The target is a DUF2188 domain-containing protein from Bacteroidota, possibly a single domain of it.

Target sequence: MPWYNGDYPPSYKNQPKEIRDKATEIANEVLRTTGNEGEAIATGLKQARIFFAKKKKEETRRKNSGG

Starting nanobody (VHH), numbered sequentially along the chain: EVQLVESGGGLVQAGDSLRLSCTASGRSVSDYSIAWFRQAPGKEREFVSVIAVRVGLTDYADSVRGRFSISADSAKNTVYLQMNSLKPEDTAVYYCAVYKRFIFDPDYTESDMAHWGQGTQVTVSS

Structure prediction before any mutation:
Amino acid sequence: MPWYNGDYPPSYKNQPKEIRDKATEIANEVLRTTGNEGEAIATGLKQARIFFAKKKKEETRRKNSGG
Amino acid sequence: EVQLVESGGGLVQAGDSLRLSCTASGRSVSDYSIAWFRQAPGKEREFVSVIAVRVGLTDYADSVRGRFSISADSAKNTVYLQMNSLKPEDTAVYYCAVYKRFIFDPDYTESDMAHWGQGTQVTVSS
């Protein structure tokens, strides 16, 4: 079942809100296209972590080199 | 069935910019991951960039990171590759491709692609 209106997979309970929200967004789209809840939940969390790790790196590089 | 048409290739000088377009028909680009690959003469086709439009995820090959930018315009059903600071090493046929699945995995193999465009030539002279 998709997770709307602030809901999220129970396994995301202890994730920071920023990660949980993005992971839920991705999980909903994977669930809709595959019908596989386990895959959706795992992929959502993995990709959300990658997304914010890249964003943090880019912010650091911009500060250090932007001068 | 989805069909992909690349355009925007050409002959440019080193240091120039060029924007490639990949226009899809039959289906929305928002429902897929769309990638750019390129093949230089005598070399294997290699990954360049990928976008999953609906969730705002992108990635790039290390050789183009910081110089190329991938984006989408869902209203035009088109994915763009903005190529800045072009080098002779960027000379290749550029292909867009759609993944079999909605989301991409970081190994970026050709076997993950369902459909390919015909390609557009980019030539960068020194």

Every structure and binding outcome described here is a computational prediction, not a measurement.

With T58W in CDR2, the binder is expected to bind about as tightly as the starting design. Binder Thr58 makes a backbone hydrogen bond to target Lys54, whereas Trp58 lacks that bond and rests against target Phe51. Binder Gly56 also gains a backbone hydrogen bond to target Lys22. The gains and the loss may roughly cancel, and the starting sequence remains the working design.

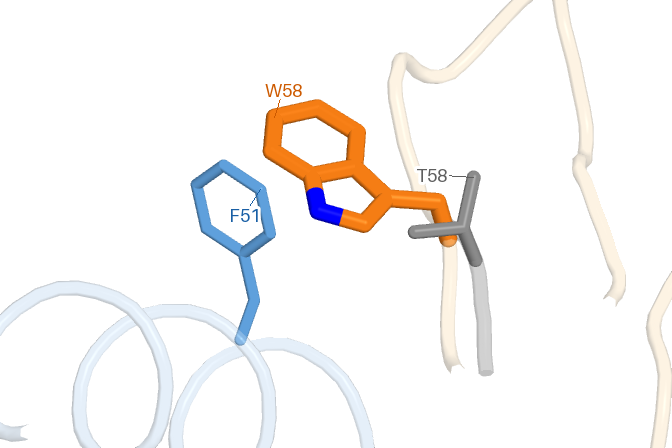
T58W beside target Phe51, with the old side chain in gray, the new one in orange and the target in blue. Here and below, any dashes link polar atoms that lie close in one sampled model; a bond that most other predictions lack is treated as absent in the text.

Introducing R54K in CDR2 together with P106Q in CDR3 is predicted to favor binding. Binder Lys54, like the arginine it replaces, lies against target Glu29 and near the like charge of Arg32, though here without the salt bridge to Glu29. Binder Pro106 has no stable contact, while Gln106 grazes target Ile50, and binder Asp105 gains a salt bridge to target Lys46. Removing the proline may let CDR3 settle differently, but neither substitution can be credited alone. This mutant becomes the working design.

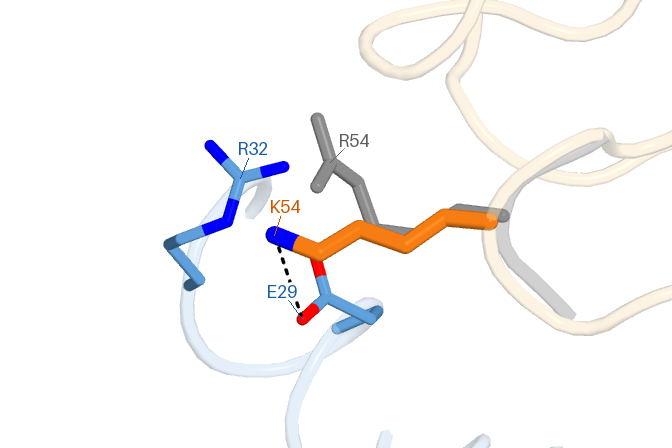
R54K with target Glu29 and Arg32.

As far as predicted binding goes, L57F in CDR2 is detrimental. Binder Leu57 nestles against target Ile26, Gln47 and Phe51, but the phenylalanine mutant cannot be placed reliably on the target. A rigid aromatic ring may fit this largely nonpolar patch less well than an aliphatic side chain does.

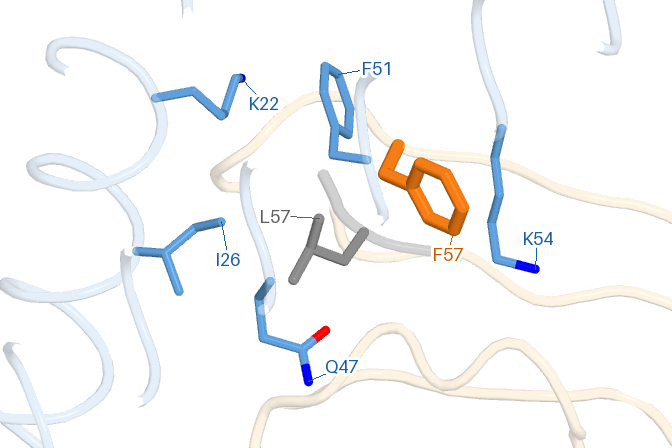
L57F with target Lys22, Ile26, Gln47, Phe51 and Lys54.

Carrying F102I in CDR3, the binder is expected to underperform the working design. Binder Phe102 lies across target Glu29 and Thr33, and Ile102 keeps these contacts and adds Val30. In CDR2, however, binder Lys54 moves away from target Glu29 and Arg32, and binder Asp59 loses its salt bridge to target Lys54. The extra local contact apparently does not make up for the disturbance to the other loop.

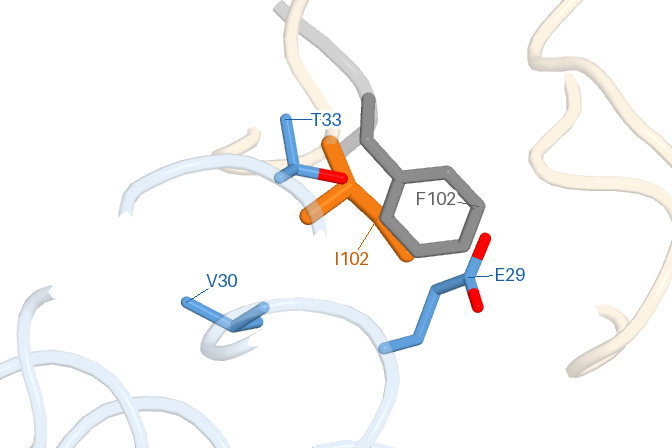
F102I with target Glu29, Val30 and Thr33.

V55I in CDR2 weakens predicted affinity for the target. Like the valine, binder Ile55 makes a backbone hydrogen bond to target Lys22 and sits against Glu25, Ile26 and Glu29. The losses are nearby: binder Lys54 no longer rests on target Glu29, and the salt bridge from binder Asp59 to target Lys54 disappears. The added carbon may shift the loop in a site that valine already fills.

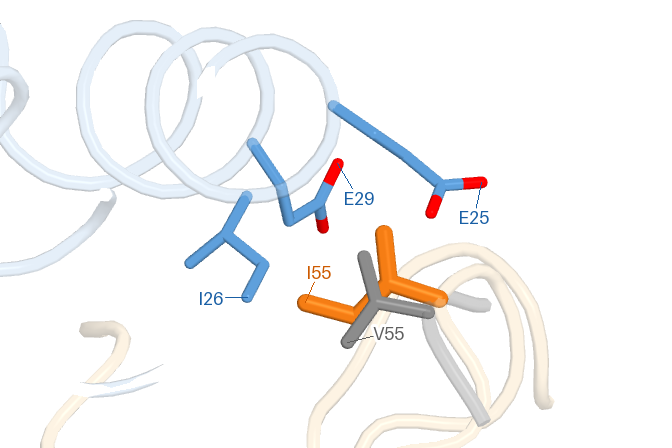
V55I with target Glu25, Ile26 and Glu29.

The model estimates that L57Y greatly diminishes binding. The contacts of binder Leu57 with target Ile26, Gln47 and Phe51 give way to an uncertain binding mode. The drop exceeds that for phenylalanine, which suggests that a hydroxyl group, adding length and needing a hydrogen-bond partner, compounds the poor fit of a ring.

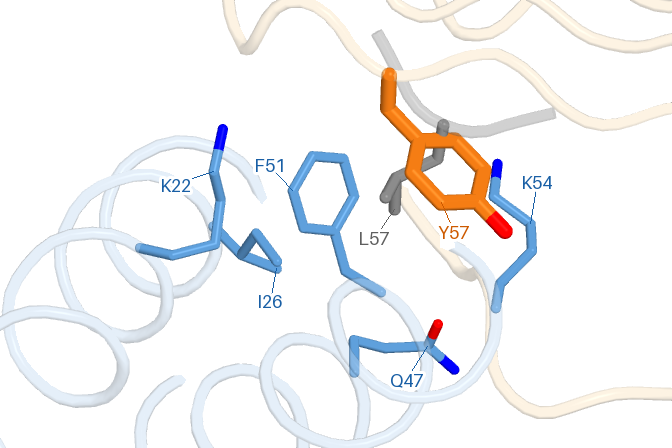
L57Y with target Lys22, Ile26, Gln47, Phe51 and Lys54.

With D59S in CDR2 and R101N in CDR3, the binder is expected to bind less tightly. In the working design, binder Asp59 forms a salt bridge with target Lys54, and binder Arg101 forms one with target Glu39. Ser59 has no lasting contact and Asn101 only brushes target Thr33, although binder Phe104 gains packing against target Gln47. The lost charge pairs are a likely cause, but their separate contributions are unresolved.

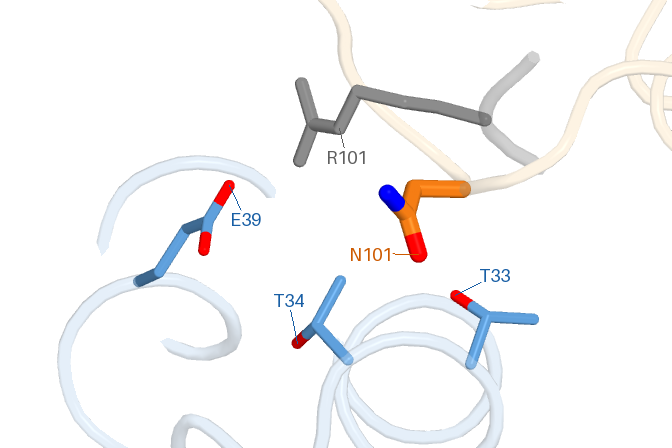
R101N with target Thr33, Thr34 and Glu39.

F102P within the binding region is predicted to disfavor binding. Binder Pro102 still touches target Thr33 but lacks the contact that phenylalanine makes with Glu29. Proline covers less surface and restricts the backbone, and either property could account for the decline.

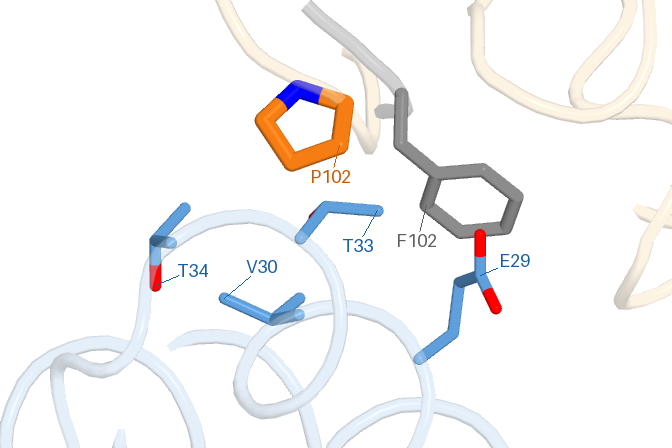
F102P with target Glu29, Val30, Thr33 and Thr34.

In terms of computed binding, F102H is detrimental. The histidine mutant yields no dependable arrangement to compare with that of binder Phe102 on target Glu29 and Thr33. Histidine keeps a flat ring but is smaller and more polar, so aromatic character alone seems insufficient here.

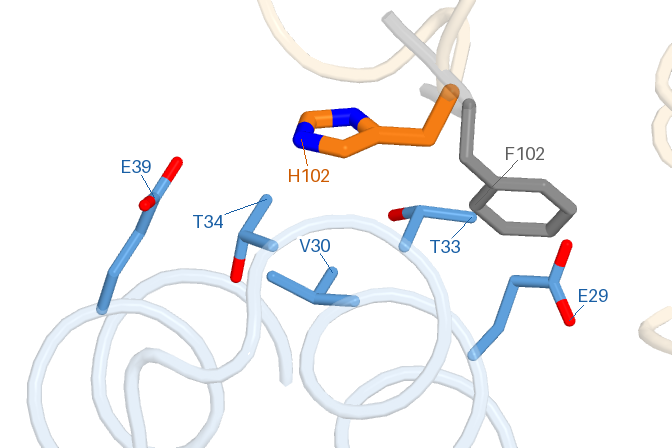
F102H with target Glu29, Val30, Thr33, Thr34 and Glu39.

When F102Y is included, the binder is predicted to fall behind the working design. Binder Tyr102 keeps the contacts with target Glu29 and Thr33, adds Val30 and makes a backbone hydrogen bond to Thr33, which binder Arg101 now also touches. Meanwhile, binder Lys54 loses its packing on target Glu29, and both the hydrogen bond from binder Thr58 and the salt bridge from binder Asp59 to target Lys54 vanish. As with isoleucine, gains in CDR3 appear to come at the expense of CDR2.

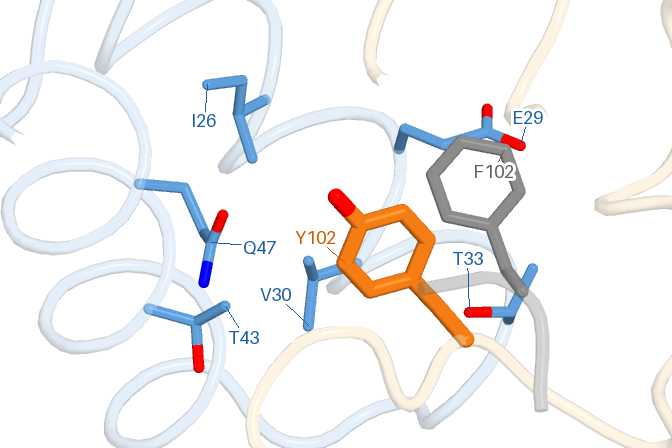
F102Y with target Ile26, Glu29, Val30, Thr33, Thr43 and Gln47.

S33G in CDR1 sharply weakens predicted affinity. Binder Ser33 has no consistent contact with the target, and the mutant's placement is uncertain, so contacts do not explain the result. One possibility is that the serine supports the neighboring loops and that glycine leaves them too flexible.

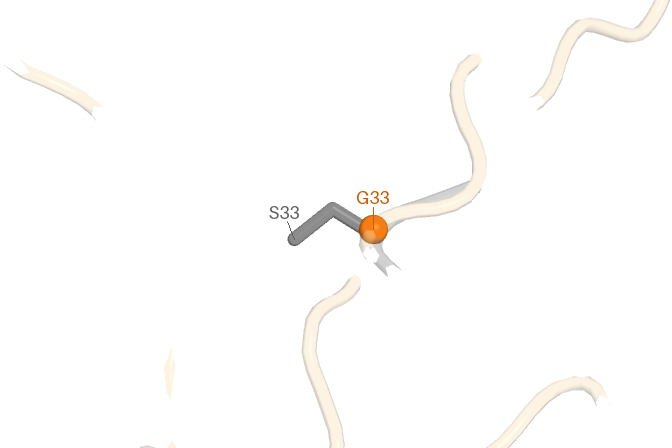
S33G laid onto the earlier design's pose, with no target residue close enough to be drawn.

The model estimates that R101F combined with I103T, both in CDR3, greatly diminishes binding. Binder Arg101 pairs with target Glu39, and binder Ile103 lightly contacts target Val30, Thr43 and Gln47. The mutant has no well-defined position on the target. Phenylalanine cannot form the salt bridge and threonine offers less nonpolar surface, so either or both may be responsible.

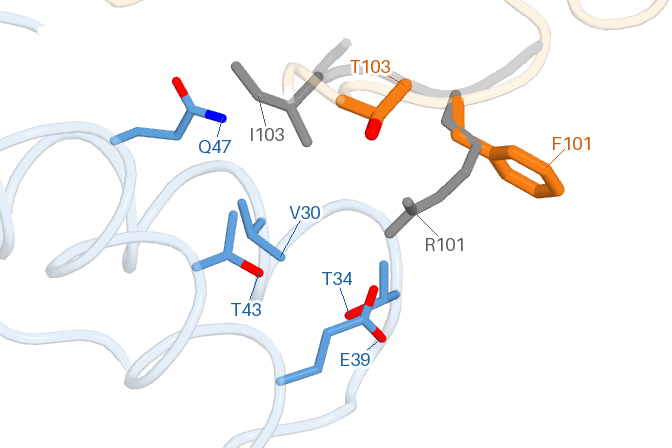
R101F and I103T laid onto the earlier design's pose, with target Val30, Thr34, Glu39, Thr43 and Gln47.

With V55I and the CDR3 substitution F104V, the binder is expected to bind less tightly. The mutant cannot be positioned reliably, leaving in doubt the contacts of binder Val55 and the backbone hydrogen bond from binder Phe104 to target Gln47. Because V55I is unfavorable by itself, this result says little about valine at position 104.

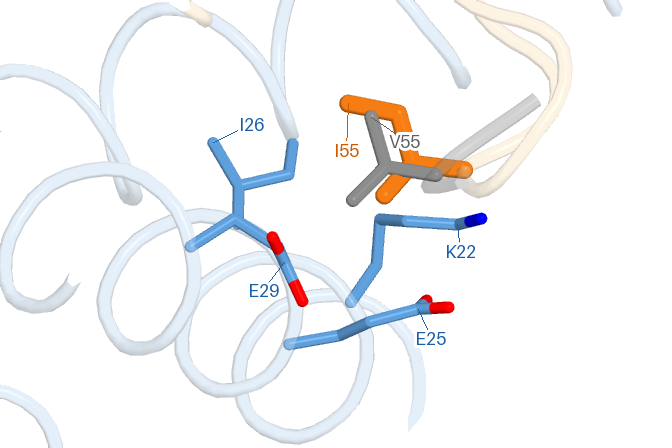
V55I with target Lys22, Glu25, Ile26 and Glu29.

Pairing V55L with D105L in CDR3 is predicted to disfavor binding, and the modelled complex is uncertain. Leucine enlarges the binder side chain facing target Glu25, Ile26 and Glu29, as isoleucine does, while replacing binder Asp105 removes the charge that pairs with target Lys46. Both are plausible costs, and this mutant does not separate them.

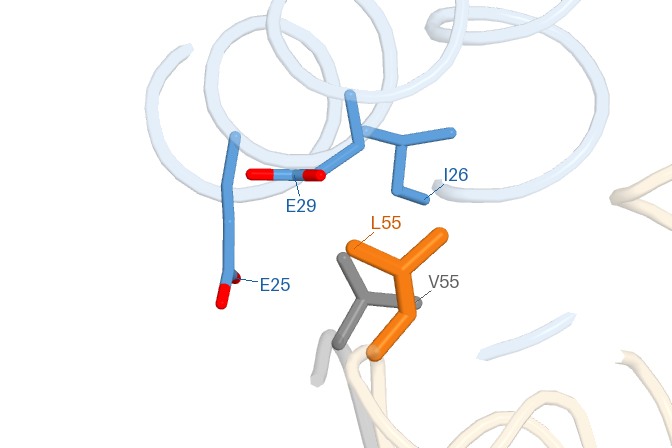
V55L with target Glu25, Ile26 and Glu29.

As far as predicted binding goes, F102L together with D105P is detrimental. Binder Leu102 preserves the contacts with target Glu29 and Thr33, whereas Pro105 makes no persistent contact in place of the salt bridge to target Lys46. That bridge is the visible loss, but leucine may also contribute, since every single substitution tried at position 102 is unfavorable.

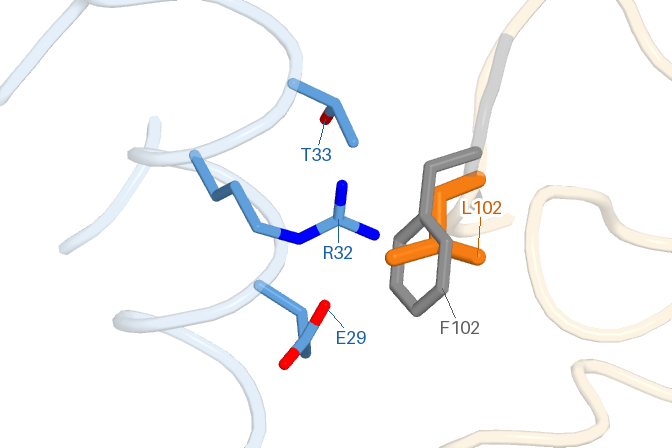
F102L with target Glu29, Arg32 and Thr33.

With T58W added to the R54K and P106Q background, the binder is expected to outbind the working design. Binder Trp58 lies against target Phe51 and this time retains the backbone hydrogen bond that threonine makes to target Lys54. Binder Gln106 also gains a hydrogen bond to target Gln47. Adding aromatic packing without giving up the backbone bond may explain why a substitution that is neutral in the starting sequence helps here. This mutant becomes the working design.

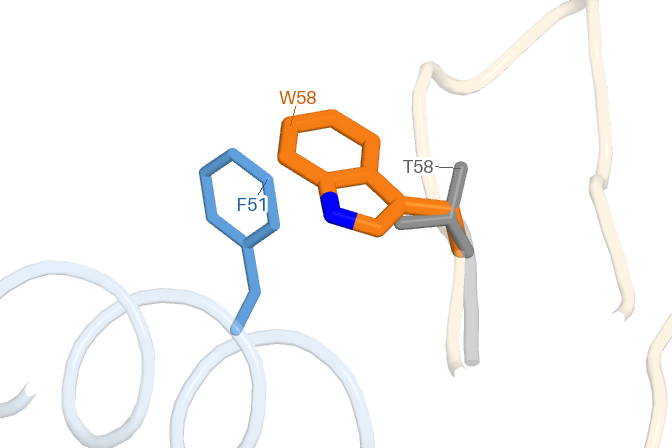
T58W with target Phe51.

L57I improves predicted affinity for the target. Binder Ile57 keeps the leucine's contacts with target Ile26 and Phe51 and exchanges Gln47 for Lys22. Elsewhere, binder Val55 loses its packing on target Glu29, binder Ile103 loses its packing on target Gln47, and binder Arg65 in the framework approaches the like-charged target Lys54. These changes do not clearly explain the gain, although isoleucine, branched closer to the backbone, may fit the patch better. The substitution is retained.

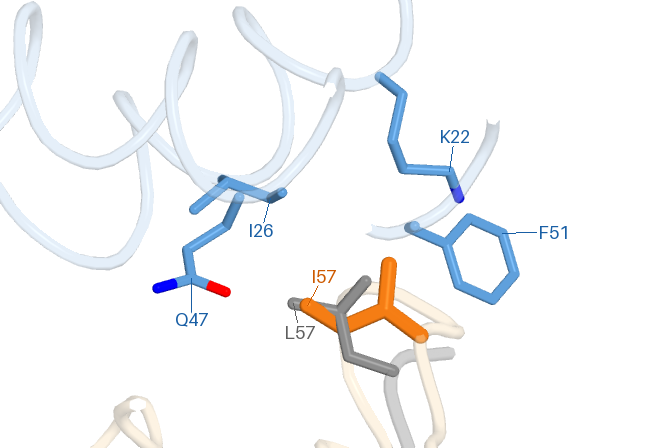
L57I with target Lys22, Ile26, Gln47 and Phe51.

The best design overall carries R54K, L57I, T58W and P106Q. It is predicted to bind far better than the starting nanobody, with a confidently modelled interface.

Final sequence: EVQLVESGGGLVQAGDSLRLSCTASGRSVSDYSIAWFRQAPGKEREFVSVIAVKVGIWDYADSVRGRFSISADSAKNTVYLQMNSLKPEDTAVYYCAVYKRFIFDQDYTESDMAHWGQGTQVTVSS

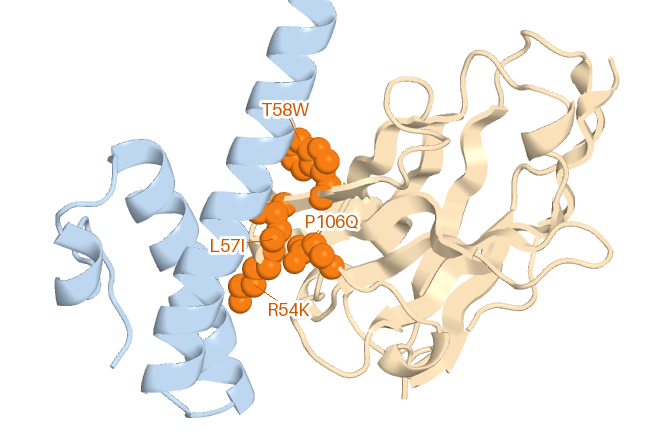
The final complex, with the target in pale blue, the binder in pale orange and the side chains that differ from the start as orange spheres.

On this helical target surface, the predictions favor closely fitting nonpolar side chains flanked by complementary charges. In CDR2, they favor valine at binder position 55, against target Glu25 and Ile26 with a backbone hydrogen bond to Lys22, and isoleucine at 57, against Lys22, Ile26 and Phe51. Tryptophan at 58 covers target Phe51, although its benefit depends on the background and its backbone bond to target Lys54 is absent from the final model. In CDR3, binder Phe102 is preferred over target Glu29 and Thr33. Binder Ile103 meets target Val30, binder Phe104 and Gln106 hydrogen-bond to target Gln47, and Gln106 also rests on Ile50.

The favored design pairs binder Lys54, Arg65 and Arg101 with target Glu29, Glu58 and Glu39, respectively, and binder Asp59 and Asp105 with target Lys54 and Lys46. Evidence for keeping the charges at 59, 101 and 105 comes only from double mutants. The predictions argue against aromatic rings at binder position 57, larger side chains at 55, replacement of Phe102 and glycine at 33. More generally, they disfavor substitutions that add contacts in CDR3 while loosening the hold of CDR2 on target Glu29 and Lys54.